Side-chain substitutions in a nanobody designed against a Nocardioides aminoglycoside phosphotransferase

The starting design was a 122-residue nanobody (VHH) modelled against helices and neighbouring loops of an aminoglycoside phosphotransferase from Nocardioides. All structures and binding outcomes described here were computed, not measured.

Target sequence: MPDLPPAEVLDLFAVPGDLARLPGDRGGRVRAGDLLLSPGRDPETQAWLSPLLARLAVRLDERPGRRPRDLRIAMPVPARDGSWVVRGWGASRYEPGTDVCDDLDVTLAAGRLLHAELDSLVRERPTGLDADPGSAGPDQLVHAALDGNVLLDARGAPVVIDVTPAWRTVRWAEQECRRSFRLRQAEASPT

Starting nanobody: QVQLQESGGGLVQPGGSLRLSCAASGFTGDIFAMYWVRQAPGEGREWVSVISLIPGIKYYADSVKGRFTIARDNVKNTLYLLMDSLKSDDTAVYYCAAFTLRLSTLKVHLHWGQGTQVTVSS

Predicted structure:
Amino acid sequence: MPDLPPAEVLDLFAVPGDLARLPGDRGGRVRAGDLLLSPGRDPETQAWLSPLLARLAVRLDERPGRRPRDLRIAMPVPARDGSWVVRGWGASRYEPGTDVCDDLDVTLAAGRLLHAELDSLVRERPTGLDADPGSAGPDQLVHAALDGNVLLDARGAPVVIDVTPAWRTVRWAEQECRRSFRLRQAEASPT
Amino acid sequence: QVQLQESGGGLVQPGGSLRLSCAASGFTGDIFAMYWVRQAPGEGREWVSVISLIPGIKYYADSVKGRFTIARDNVKNTLYLLMDSLKSDDTAVYYCAAFTLRLSTLKVHLHWGQGTQVTVSS
Repeated sequence: MPDLPPAEVLDLFAVPGDLARLPGDRGGRVRAGDLLLSPGRDPETQAWLSPLLARLAVRLDERPGRRPRDLRIAMPVPARDGSWVVRGWGASRYEPGTDVCDDLDVTLAAGRLLHAELDSLVRERPTGLDADPGSAGPDQLVHAALDGNVLLDARGAPVVIDVTPAWRTVRWAEQECRRSFRLRQAEASPT
Repeated sequence: QVQLQESGGGLVQPGGSLRLSCAASGFTGDIFAMYWVRQAPGEGREWVSVISLIPGIKYYADSVKGRFTIARDNVKNTLYLLMDSLKSDDTAVYYCAAFTLRLSTLKVHLHWGQGTQVTVSS
């Protein structure tokens, strides 16, 4: 496997050395035991984002009247030293049988649910996220990279992973998702 | 006002036991991780144990694994470190620390206690 996490990453996340890829994944993620290891994570961002997403994950899982196909967020897992990122890698819980969602409508629906939850929790723009001065609003915390970052678990529930935070409108985030999806489809089917 | 107050330190013989406590006040429920950190004379700080509250995971430094136990009482809002089989190289000031997240602003803060002295001497 190219682009494997360094030994320090495996040690600090306390995972076995049996590594696998997700079927259909293009994001360089690596499964190790019950964890999904994700490259390209920024430690300053994850310092606030990971605790936020951990709280939201529990909130969603414990919601009264929850149904099997309701939205989930992958639970972030800290390294043994309490940090969220080791050499650019982060970790989250992974359940066997969970695969990348390639259905645009399901991905956008998961995004709408995620964004409603984030809007209810986050009232002010986080330090380090730039505002769009041309935005007609309303801006909020969004996932800028929905395409390819929603999984489907064995029950068919959408599971959000690897949130890329931005301070933008929900419409902007959905347009980015559609644009990314179209570009991937064009690349997969060249004429 | 956020405060962490350690207690339970003291003088103990090698092989002895101590229980350290860290009382937390002025917190609202924003805590996502708590730590025990120690500093021996002339040394840098060494993390000893951490408890992540969400998800509920406990970690220990290799130097204390099997001898120390971290625990939290959510009702009393108190963090504990149960120390067994103490050795002379466990002599240090022990600090409690807590990470908090303020959800509305997404600011993370690290809070420290004042420390409690543990001395292991024959």

Residues are numbered sequentially along each chain, not by an antibody scheme. In CDR3, binder L101, L106 and V108 covered a hydrophobic patch around target W48, while binder L103 lay against target R55 and binder S104 formed a backbone hydrogen bond with target E124. In CDR1, F32 met target P51 and W84. CDR2 followed the target loop from M75 to R80, and framework residue D62 formed a salt bridge with target R80. Each design was compared with the best sequence up to that point, called the parent sequence.

The first design changed T to V at position 105 in CDR3. In silico, its affinity declined sharply relative to the parent sequence. Binder T105 had only grazed target E124 and P126, yet the variant could not be placed reliably on the target. Valine has a methyl where threonine has a hydroxyl, so the polar group may have mattered for solvation or loop shape.

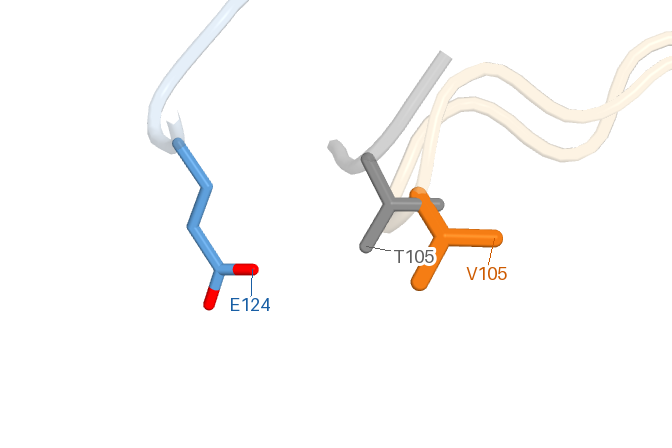
T to V at binder position 105 beside target E124, with the old side chain in gray, the new one in orange and the target in blue. Only one of the repeated predictions is pictured each time, with dashes for its possible hydrogen bonds; a bond that most other predictions lack is treated as absent in the text.

With G changed to S at position 29 in CDR1, the nanobody was predicted to bind more tightly, and this became the parent sequence. A backbone hydrogen bond from G29 to target R55 gave way to marginal contact, while binder P55 gained packing against target V77. Serine is less flexible than glycine and may have steadied the loop.

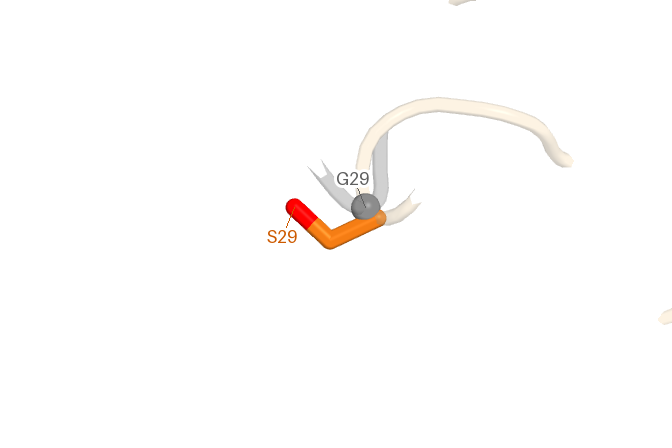
G to S at binder position 29.

After T to V at position 105 was applied to this new parent sequence, the modelled hold on the target was far looser. Binder T105 had been in light contact with target E124, and valine again left no dependable binding mode. The repeat suggested that threonine mattered more than its sparse contacts implied.

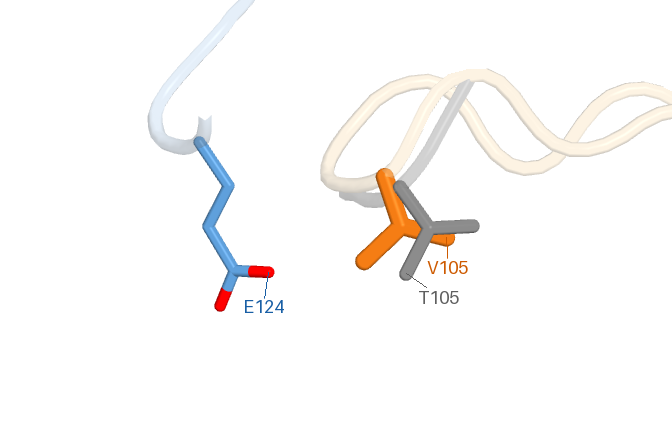
T to V at binder position 105, with target E124.

The next design changed S to Y at position 29, and its computed affinity fell far below that of the parent sequence. Serine had just reached target R55, whereas tyrosine gave no credible complex. Since both glycine and serine were accommodated, the aromatic ring was probably too bulky here.

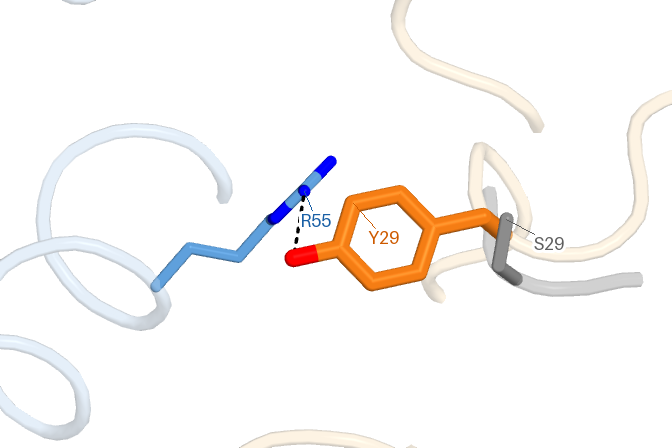
S to Y at binder position 29, with target R55.

For L to M at position 103 in CDR3, predicted binding was about the same as for the parent sequence, which was retained. Leucine had rested on target R55, and methionine also reached target L52 and L121. The wider contact brought no clear benefit, perhaps because ordering a flexible side chain offset the added packing.

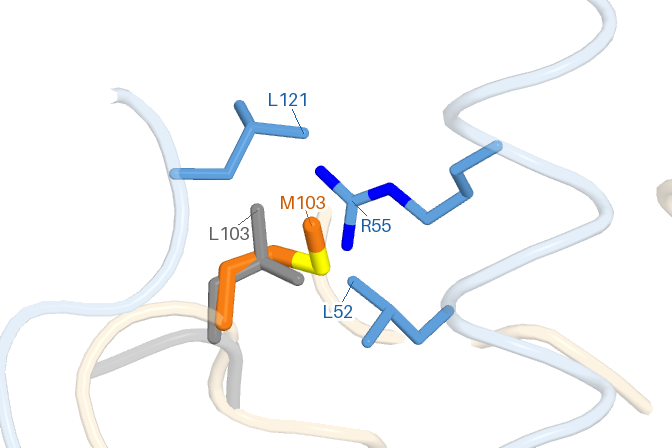
L to M at binder position 103, with target L52, R55 and L121.

After P to W at position 55 in CDR2, the binder was expected to hold the target much more loosely than the parent sequence did. Proline had fitted against target M75, V77 and P78, and with tryptophan the nanobody's placement became uncertain. A compact, rigid ring apparently suited this target loop, whereas the indole may have crowded it or altered the CDR2 turn.

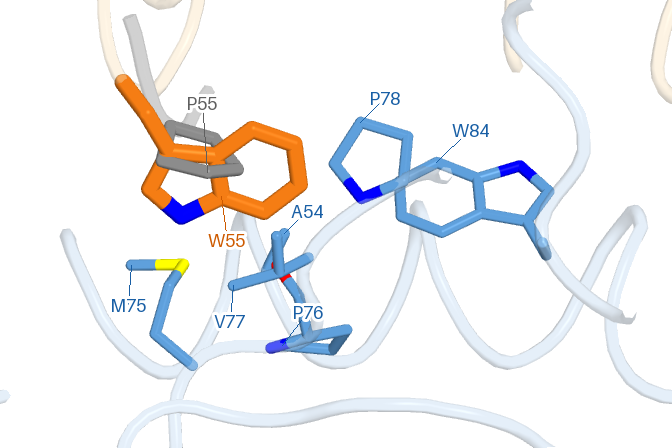
P to W at binder position 55, with target A54, M75, P76, V77, P78 and W84.

Another design combined L to I at position 103 with H to D at position 109. In silico, affinity improved over the parent sequence, and both substitutions were carried forward. Binder I103 added target L52 and L121 to the existing R55 contact, and binder T105 settled against target E124. Position 109 made no consistent target contact before or after. Branched isoleucine may have filled the site well, but methionine had reached the same residues without benefit, and neither substitution could be credited alone.

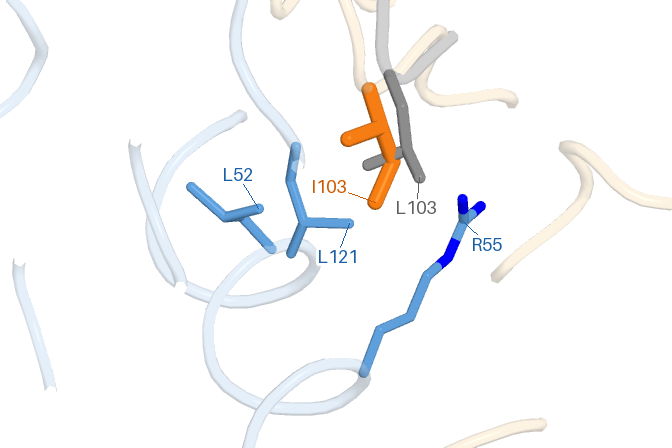
L to I at binder position 103, with target L52, R55 and L121.

With Y changed to F at position 59 in CDR2, the nanobody was predicted to bind more tightly, and the substitution was kept. Phenylalanine preserved the ring's packing against target P78, A79 and R80 but lost tyrosine's hydrogen bond to the P78 backbone. That bond may not have repaid the cost of removing water from the hydroxyl.

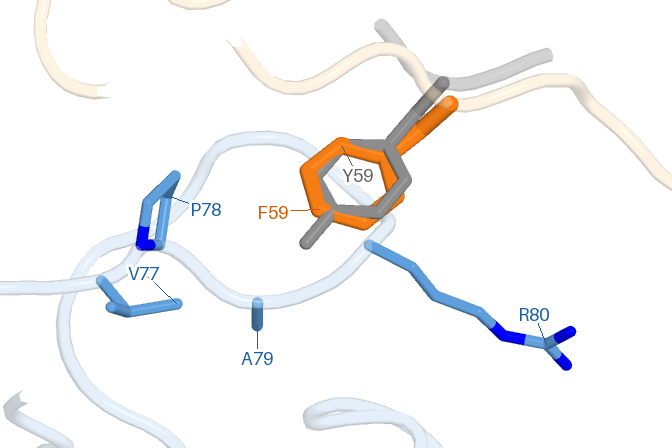
Y to F at binder position 59, with target V77, P78, A79 and R80.

After F to Y at position 59 together with R to D at position 102, the modelled hold was looser than that of the parent sequence. Binder Y59 recovered its hydrogen bond to target P78, and binder D30 gained a salt bridge with target R55. Position 102 had no persistent target contact with either side chain. The decline agreed with the earlier preference for phenylalanine, although the charge reversal may also have contributed.

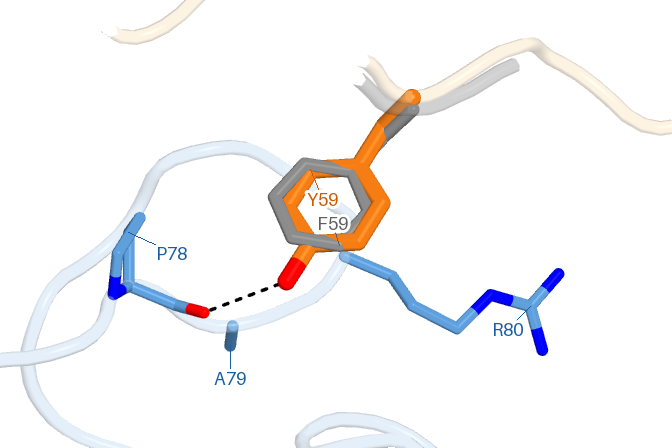
F to Y at binder position 59, with target P78, A79 and R80.

F to R at position 59 was then paired with V to A at position 108, and computed affinity dropped steeply relative to the parent sequence. Binder F59 had covered target P78, A79 and R80, and binder V108 had leaned on target W48; the variant had no well-defined bound position. Arginine may have been repelled by target R80, and alanine may have left target W48 less covered, but these effects were not separated.

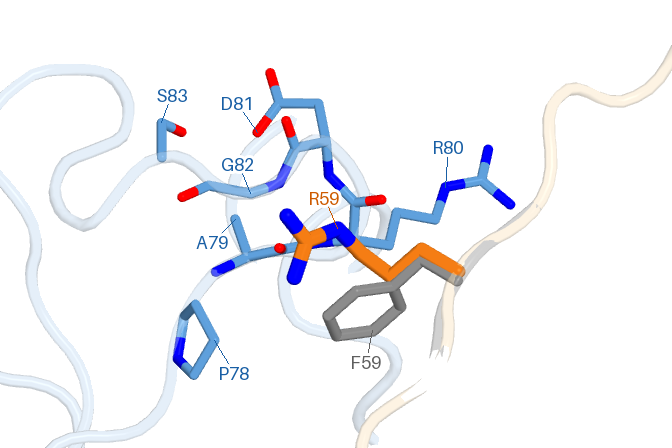
F to R at binder position 59, overlaid on the parent's pose, with target P78 through S83.

For I to W at position 103, predicted binding was far weaker than for the parent sequence. Tryptophan still contacted target L52, R55 and L121, but binder P55 lost its packing against target V77. Leucine, methionine and isoleucine had all been tolerated, so the larger ring may have shifted the nanobody and disturbed the fit of CDR2.

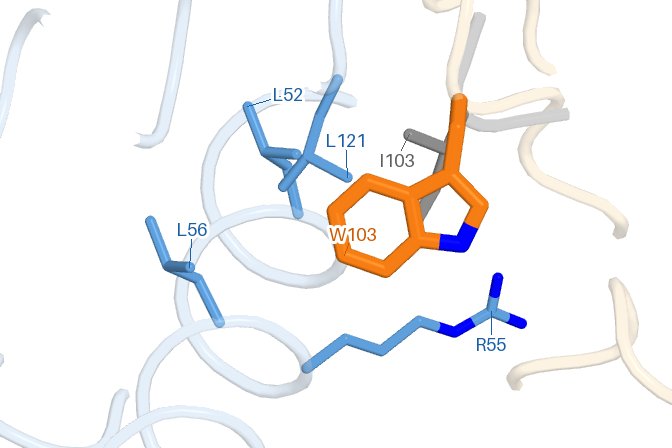
I to W at binder position 103, with target L52, R55, L56 and L121.

After I to T at position 31 in CDR1, the binder was expected to hold the target more loosely than the parent sequence did. Both side chains only brushed target R55, so the contacts did not explain the decline.

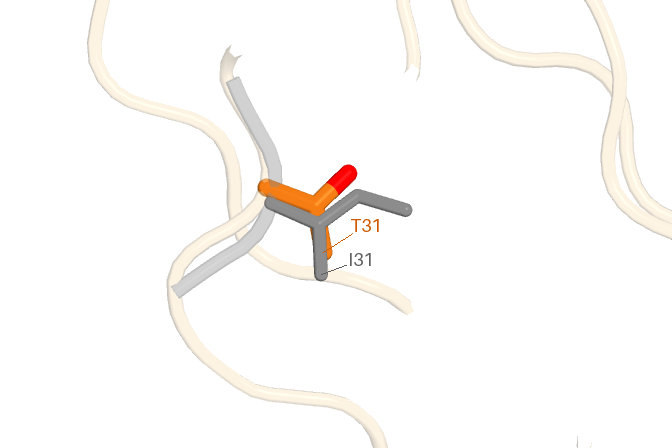
I to T at binder position 31.

A design with Y to L at position 35 and F to P at position 59 had much lower affinity in silico than the parent sequence. Binder Y35 had lightly touched target D81 and G82, beside the target P78 to R80 stretch covered by binder F59. No reliable complex emerged with both aromatic rings gone. Proline may have removed packing and distorted the backbone, although its share of the loss was not isolated.

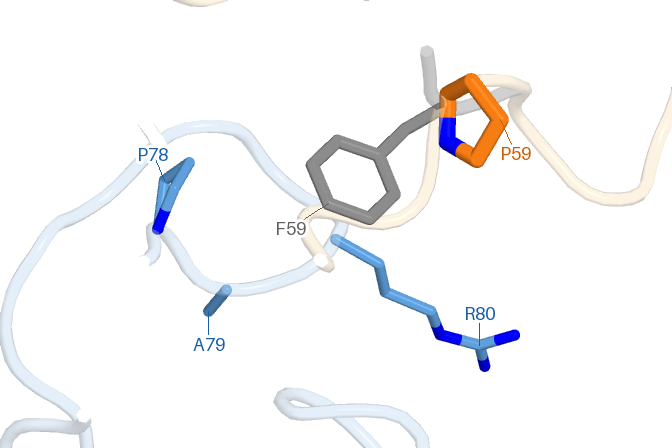
F to P at binder position 59, overlaid on the parent's pose, with target P78, A79 and R80.

With I changed to Y at position 31, the nanobody was predicted to bind more loosely than the parent sequence. This position's contact with target R55 stayed marginal, while binder I54 gained packing against that arginine. As both a smaller and a larger side chain fared worse, isoleucine may have supported the shape of CDR1, though the contacts did not establish this.

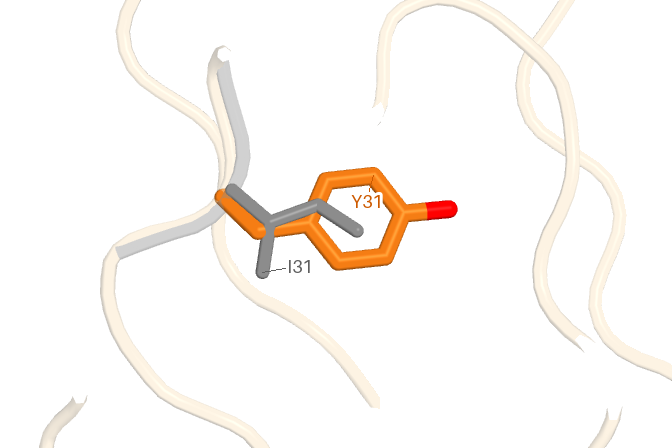
I to Y at binder position 31.

After L to K at position 101 in CDR3, the modelled hold was far looser than that of the parent sequence. Leucine had nestled among target W48, P51 and L52, and the lysine variant could not be positioned with confidence. Burying a charge in this hydrophobic patch was the likely penalty.

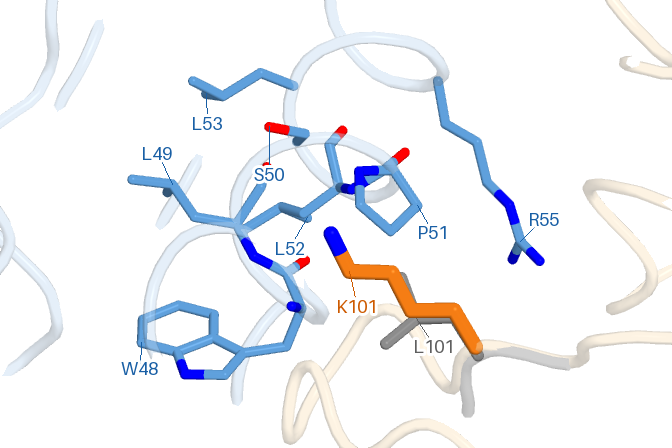
L to K at binder position 101, overlaid on the parent's pose, with target W48 through L53 and R55.

The best design overall carried G to S at position 29, Y to F at position 59, L to I at position 103 and H to D at position 109. Its predicted binding was far better than that of the starting design, and its interface was modelled with confidence.

Final nanobody: QVQLQESGGGLVQPGGSLRLSCAASGFTSDIFAMYWVRQAPGEGREWVSVISLIPGIKFYADSVKGRFTIARDNVKNTLYLLMDSLKSDDTAVYYCAAFTLRISTLKVDLHWGQGTQVTVSS

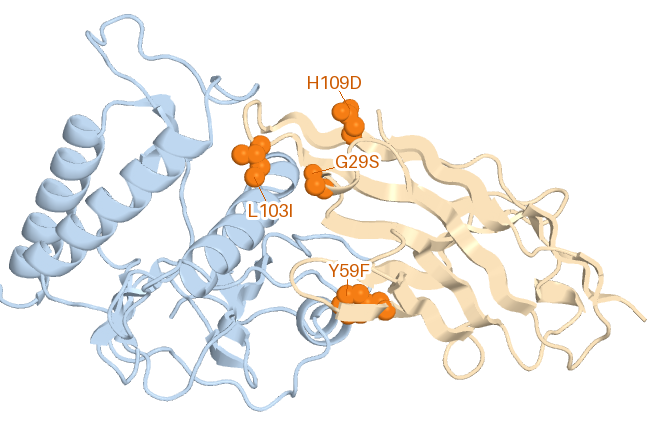
The final complex, with the target in pale blue, the binder in pale orange and side chains that differ from the start as orange spheres.

Overall, the predictions favored hydrophobic coverage of two target surfaces. Around target W48, P51, L52 and R55, the interface rested on aliphatic binder residues L101, I103, L106 and V108, with aromatic F32 alongside. Along the target loop from M75 to R80, it rested on binder I54, a compact P55 and an F59 ring without a hydroxyl, with acidic binder D62 pairing with target R80. Binder S104 added backbone hydrogen bonds to target R123 and E124. At the binder's edges, the models preferred serine at position 29, isoleucine at 31 and threonine at 105. They disfavored bulky aromatics at positions 29, 55 and 103, lysine at 101 and valine at 105, as well as the paired substitutions that put arginine or proline at 59. Side chains of suitable size and polarity were a better guide to predicted binding than added contacts alone.